Engineer: The target is a bacterial cyclic nucleotide-binding domain-containing protein.

Target sequence: MVSTRRLKEMPFFKEFSQEELEKISDLMKEVFYAKGAVVWEEGSPGQGLHIIDFGKVRVTKRTKENAKQTFAVLKQNNFFGELSLLDGRSHSAAVEAAEDTKVLVLQRADMEKLLNDSPRTAYKIVREMTIAICEILRDMNNKYMNLADYIWE

Starting minibinder: GKKMTKKEYIEDLEELEDTLNEEEDEVIEKFSKQGNKEAVEIAIAPAKAPKNALRRLKRAIKKQ

The predicted pose of the binder on its target:
């Protein structure tokens, strides 16, 4: 059972009330991946929101030449799978444990239950995910602009 | 935290959607100048599900 004290320590949940944390802790699962374990393959059905309690994961895709390309390394308190939480869309990238890793998982079915039964609690999860996605969009724009500026100068 | 009124929830949800749209528009503008429409669609794909969720929450809270 996930501790609400541990959840409160995570940046994702810093604005959540104790009542909201209790609802979410009842829904979340702890999953352990040994170093080298595949969390999911590219193209897998949506697996839900995964928040890293400890460890590291690599986000990869395969090139045309069938070589793995690492897009990101995520560590403690980072999260992944957020896009599939809301719509169940297949994962566009694979995820594997770069070291022994424990994740806290909120599945799409549980998120659907929150959206229907406890929309004010679901609101805070959607708010955090929207903020994170805005940061991803802004990083895409900034990274490209900065790289282009560097190359030309 | 403090309890938010129904109106405050709706206003915040609308503000979140507006912010997401603004960030999306900036990405569209930037990548469109490169002439790669597929890259634009890939870059903004992350925004689709949050937009749908924000609208769904707005409807659900209005019913309360």
């Amino acid at each position: 059972m996930v501790s609400t004290r541990r959840l409160k320590e995570m940046p994702f949940f810093k604005e959540f009330s104790q009542e909201e944390l209790e609802k979410i802790s009842d829904l979340m699962k702890e999953v352990f991946y040994a170093k080298g374990a595949v969390v999911w393959e590219e193209g897998s059905p949506g697996q839900g929101l995964h928040i890293i309690d400890f460890g590291k994961v690599r986000v990869t895709k395969r090139t045309k030449e069938n070589a793995k390309q690492t897009f990101a390394v995520l560590k403690q308190n980072n999260f992944f799978g957020e896009l599939s939480l809301l719509d169940g869309r297949s994962h566009s990238a694979a995820v594997e444990a770069a070291e022994d890793t424990k994740v806290l998982v909120l599945q799409r079915a549980d998120m659907e239950k929150l959206l229907n039964d406890s929309p004010r609690t679901a609101y805070k999860i959607v708010r955090e995910m929207t903020i994170a996605i805005c940061e991803i969009l802004r990083d895409m724009n900034n990274k490209y602009m900065n790289l282009a500026d560097y190359i030309w100068e | 935290g403090k309890k938010m009124t129904k109106k405050e929830y709706i206003e915040d949800l609308e503000e979140l959607e507006d912010t997401l749209n603004e960030e999306e528009d900036e990405v569209i503008e930037k990548f469109s100048k490169q002439g790669n429409k597929e890259a634009v669609e890939i870059a903004i794909a992350p925004a689709k599900a949050p937009k749908n969720a924000l609208r769904r929450l707005k409807r659900a809270i209005k019913k309360q």

Analyst: Every structure and binding outcome here is predicted, not measured.

Engineer: Would changing the binder with A45I and A47I hurt how it sticks to the target?

Analyst: Yes, it's predicted to hurt badly. Both sit in the binder's second helix. Position 45 only grazes target R89 either way, while I47 rests against target L137, which alanine hardly reached. Contacts appear with target L147 and W152, but binder L20 loses target T130. The bulkier pair may shift how the helices sit, though neither change can be blamed alone.

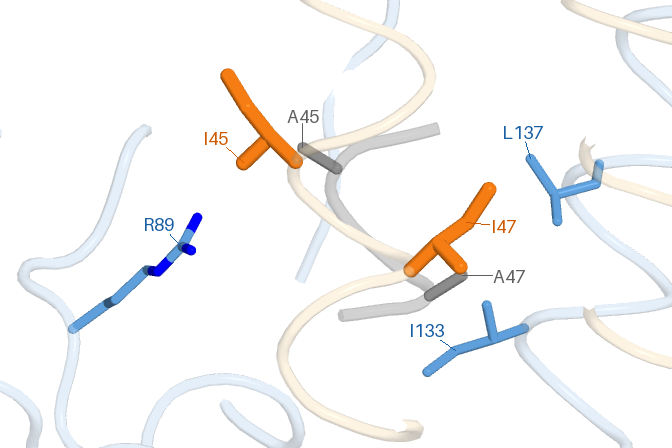
A45I and A47I near target R89, I133 and L137, with old side chains gray, new ones orange and target residues blue. Here and below, any dashes link polar atoms that lie close in one sampled model; the text goes by what most predictions agree on, which may be fewer bonds.

Engineer: After K30E, how well does the binder bind?

Analyst: Probably about as well as before. In the first helix, lysine lies against target N141 and M145, whereas glutamate just brushes N141. Reversing the charge and losing that packing matter little, so this position seems to contribute little.

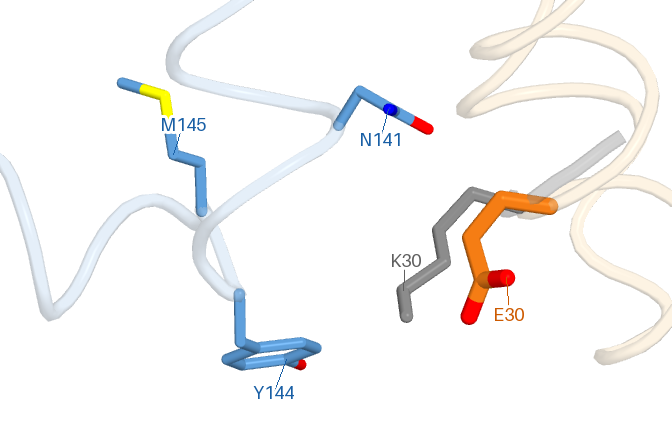
K30E beside target N141, Y144 and M145.

Engineer: Classify the effect of D12M on binding: increased, decreased or unchanged?

Analyst: Sharply decreased, by prediction. This first-helix aspartate packs and hydrogen-bonds with target Y123 and forms a salt bridge with target R127. With methionine, the binder can't be placed reliably. Losing the carboxylate's polar pairing is a plausible cause.

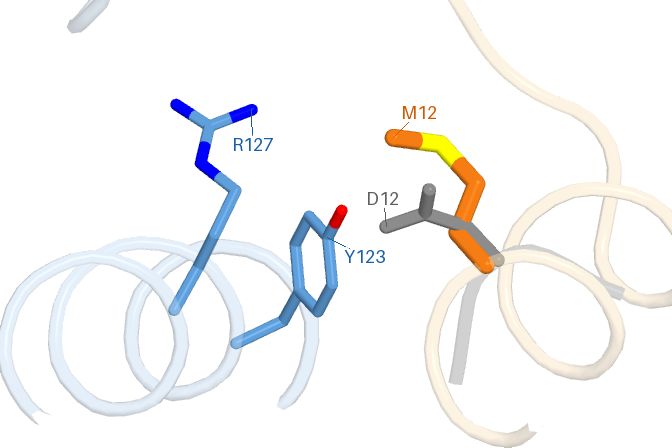
D12M with target Y123 and R127.

Engineer: Would I61Q weaken binding?

Analyst: No, likely no real effect. Near the second helix's end, isoleucine skims target P119, while glutamine hydrogen-bonds to target R120. But binder Q64 loses its own bond to R120, and binder D12 loses its salt bridge, so gains and losses may cancel. The starting sequence remains the best design so far.

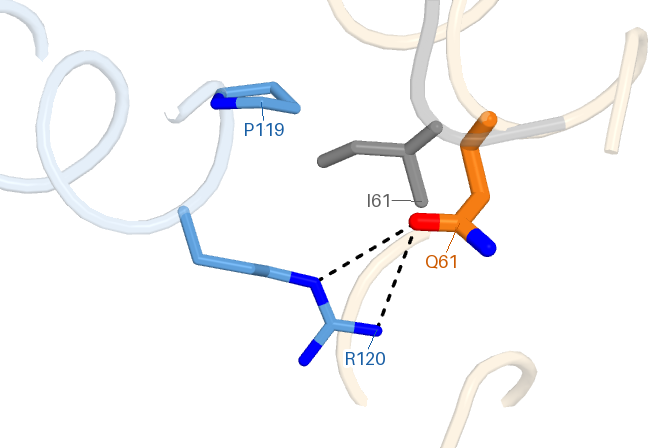
I61Q near target P119 and R120.

Engineer: How well does it bind with Y9R and L54K?

Analyst: Probably far less well, and no trustworthy arrangement emerges. Y9, in the first helix, lies against target R120 and Y123, and L54, in the second, against target V126. Two positive charges likely suit this largely hydrophobic patch poorly, especially beside an arginine, but their effects can't be separated.

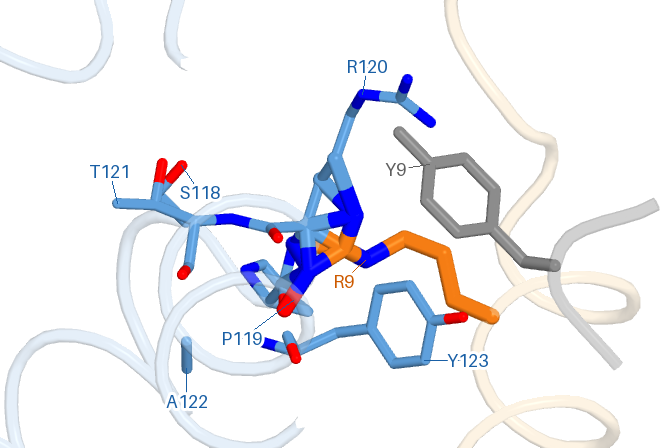
Y9R beside the target stretch from S118 to Y123.

Engineer: How would you classify Y9D with E26L?

Analyst: A large predicted decrease. Aspartate makes a salt bridge with target R120 but gives up the ring's packing on R120 and Y123. Binder M4 also loses its backbone hydrogen bond to R120, and binder L54 leaves target V126. Position 26 hardly reaches target N141 either way. I suspect a charge pair can't replace the ring, though this variant doesn't isolate that.

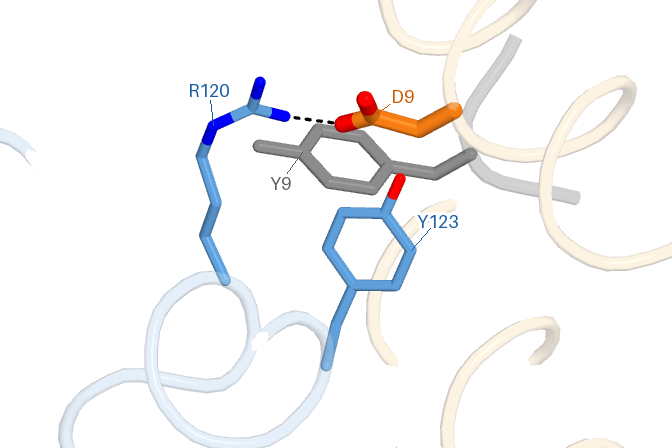
Y9D with target R120 and Y123.

Engineer: Would P46L hurt binding?

Analyst: No, it's predicted to help, actually. In the second helix, proline contacts target I133, while leucine reaches target L137. Binder V27 and F31 also settle against target M140, and V27 against N141. The longer hydrophobic side chain seems to suit this nonpolar surface and help seat the neighboring helix. This variant becomes the best design so far, and P46L carries forward.

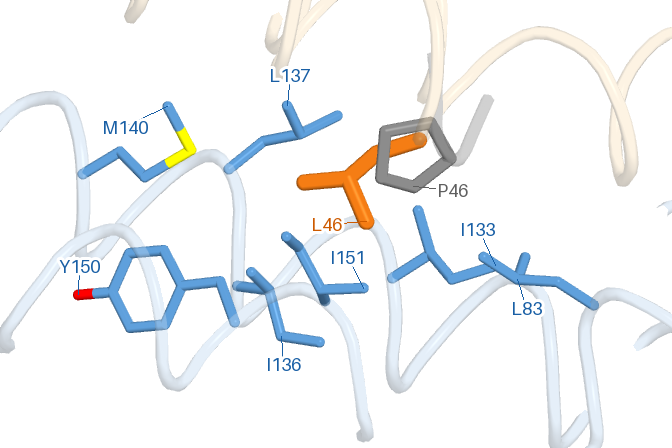
P46L among target residues including I133, L137 and M140.

Engineer: After Q64Y, how well does it bind?

Analyst: Probably much as before. In the best design so far, the binder's terminal glutamine rests on target P119, and tyrosine does the same. The ring finds no additional partner, and the change isn't kept.

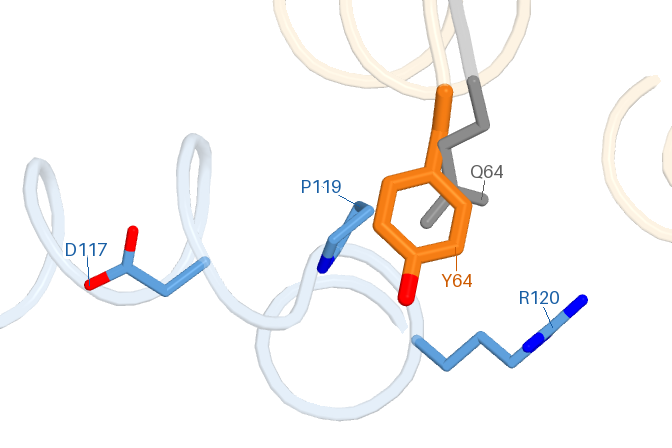
Q64Y near target D117, P119 and R120.

Engineer: Is binding increased, decreased or unchanged by K30Q with Q64V?

Analyst: Unchanged, in the prediction. Glutamine keeps lysine's packing on target N141, loses its hydrogen bond to that residue's backbone, and removes a positive charge near target K143. Valine lets go of target P119. Those contacts appear dispensable, or their loss is offset by less repulsion.

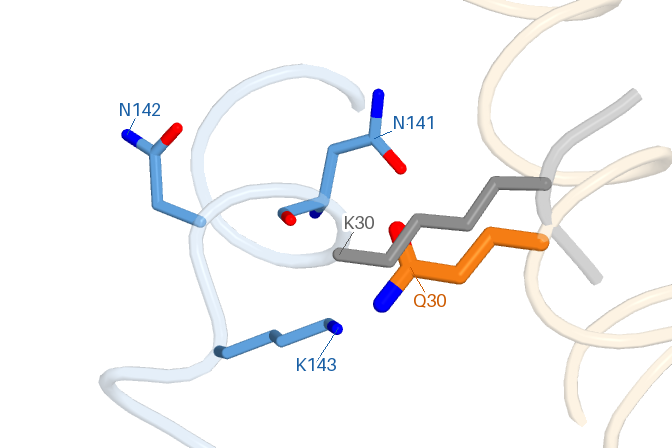
K30Q beside target N141, N142 and K143.

Engineer: Would E24Q hurt?

Analyst: No, I expect no real effect. Both side chains at this first-helix position only graze target L137, so removing the charge disturbs no evident pairing.

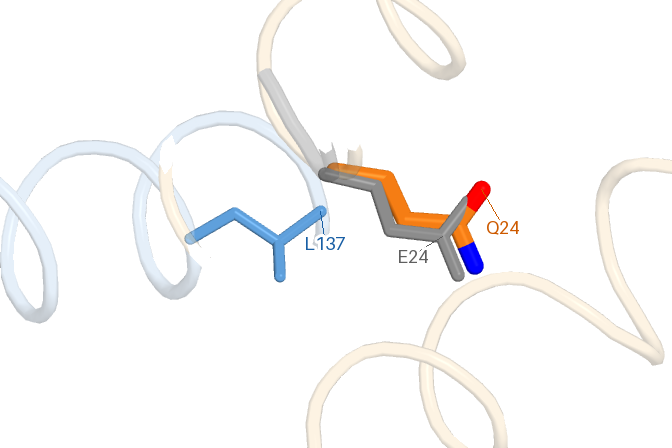
E24Q near target L137.

Engineer: How does it bind after E26F?

Analyst: Probably about equally well. Glutamate sits at the edge of the first helix's contact surface, scarcely reaching target N141, and phenylalanine does no more. A hydrophobic ring presumably needs a surface to cover before it helps.

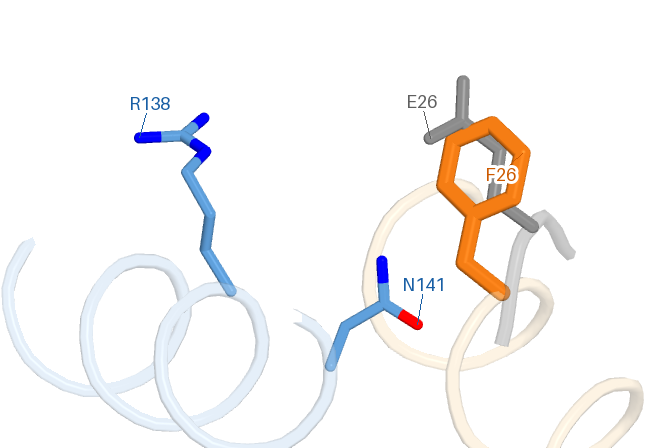
E26F near target R138 and N141.

Engineer: Classify L20M together with E23R.

Analyst: Predicted to be unchanged. In the first helix, methionine keeps leucine's contacts with target T130 and C134 and adds I133. Arginine lies along target C134, L137 and R138, just as glutamate does. Tolerating a charge reversal beside R138 suggests that packing matters more than charge here. Neither change is kept.

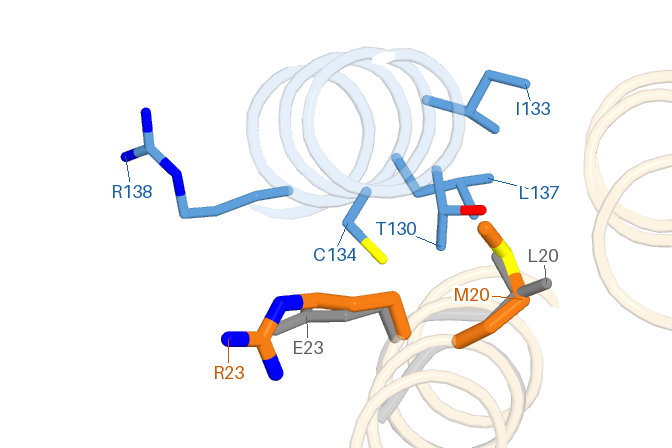
L20M and E23R along target T130, I133, C134, L137 and R138.

Engineer: Would P50W hurt how it sticks?

Analyst: Yes, it's predicted to hurt a great deal. This second-helix proline nestles against target L86, T130 and I133. Tryptophan keeps L86 and I133 and reaches target E82 and M129, but loses T130. Binder L20 also leaves T130, and binder V27 leaves target M140 and N141. The big ring probably pushes the first helix out of position, despite the new contacts.

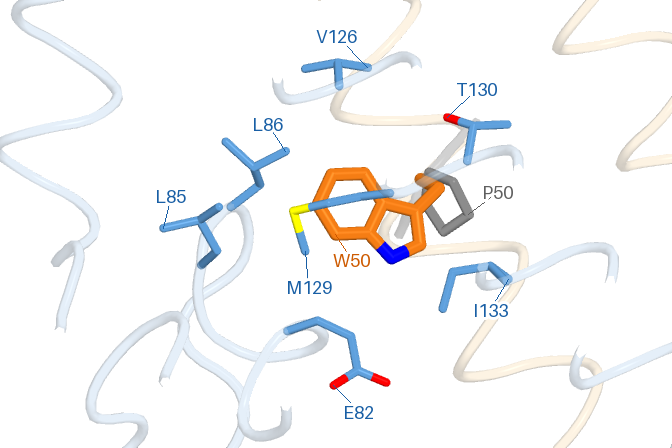
P50W among target residues including E82, L86, M129, T130 and I133.

Engineer: After L13T and Q64E, how well does it bind?

Analyst: Probably better than before. Threonine, in the first helix, retains leucine's contact with target Y123. The terminal residue moves from target P119 to R120, packing against it and forming a salt bridge. Binder E26 gains a hydrogen bond to target N141, while binder L54 and A60 meet target Y123 and P119, respectively. The charge pair is a plausible contributor, since tyrosine and valine brought no gain there, but threonine may matter too. Both changes join P46L in the best design so far.

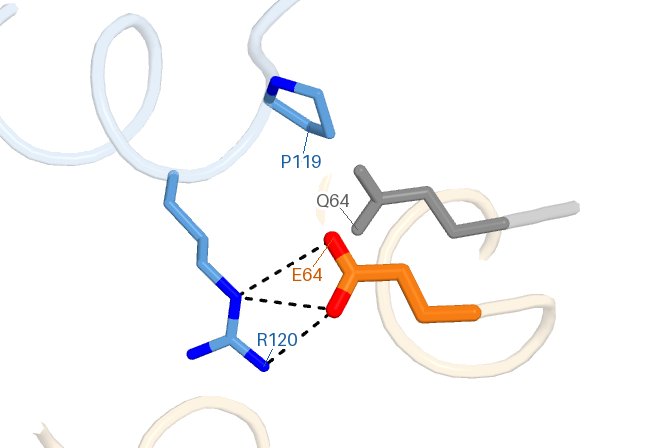
Q64E with target P119 and R120.

Engineer: How do you classify Y9R with E41A?

Analyst: Binding is predicted to decrease. Arginine still lies on target Y123, but replaces tyrosine's packing on target R120 with a nearby like charge. Binder T13 and L54 also lose Y123. Position 41, in the second helix, has no lasting target contact either way. Every variant replacing Y9 fares worse, which points to the ring's value, although each includes a second change.

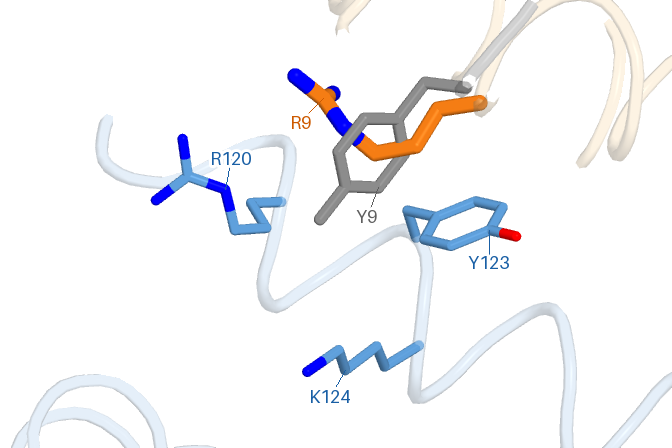
Y9R near target R120, Y123 and K124.

Engineer: Would T19S with P50A hurt?

Analyst: Yes, weaker binding is predicted. Position 19, in the first helix, only skims target C134 before and after. Alanine at 50 loses target L86 and merely brushes T130 and I133, while binder E26 loses its hydrogen bond to target N141. Alanine may underfill the space that tryptophan crowds, though T19S could contribute.

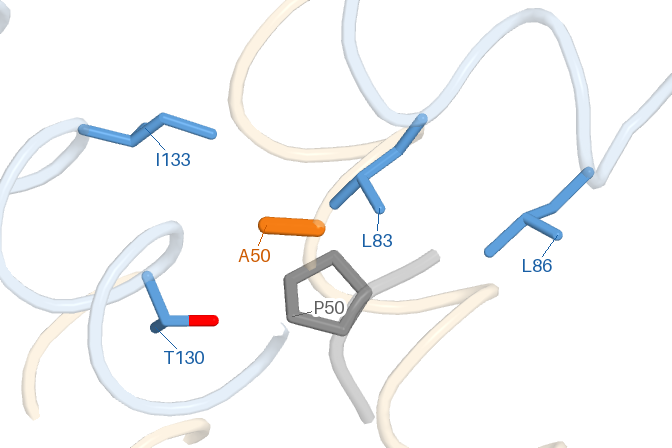
P50A with target L83, L86, T130 and I133.

Engineer: Which design is best overall?

Analyst: The one with L13T, P46L and Q64E. It's predicted to bind better than the start, with a confidently modelled interface in which binder L46 now rests on target W152.

Final sequence: GKKMTKKEYIEDTEELEDTLNEEEDEVIEKFSKQGNKEAVEIAIALAKAPKNALRRLKRAIKKE

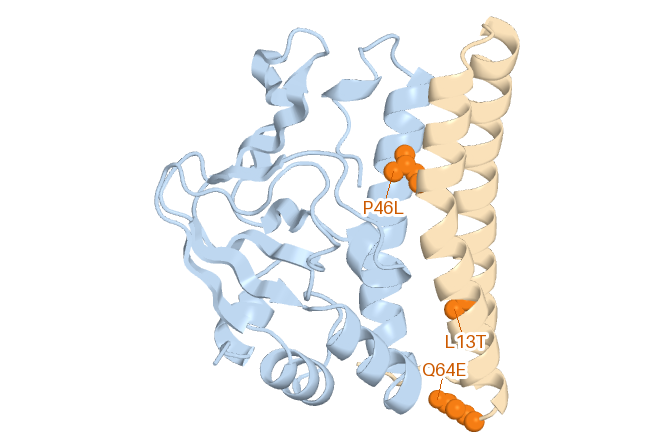
The final complex, with the target pale blue, the binder pale orange and side chains that differ from the start as orange spheres.

Engineer: What does this target want from a binder?

Analyst: The predictions favor two helices covering the target surface from P119 to M140, along with target L86. Near target R120 and Y123, they favor an aromatic ring at binder position 9 and a hydrogen-bonding aspartate at 12. Threonine at 13 and glutamate at 64 help as a pair.

In the middle, binder L16, L20, L54 and L57 supply hydrophobic packing, and the compact proline at 50 fits better than the larger or smaller replacement. Leucine is favored at 46, with binder V27 and F31 covering target M140. Positions 24, 26, 30 and 61 tolerate the substitutions tried.

The predictions argue against charges at 9, methionine at 12, great bulk at 50 and paired isoleucines at 45 and 47. Lysine at 54 is suspect too. Added contacts seem to help only when the existing packing survives.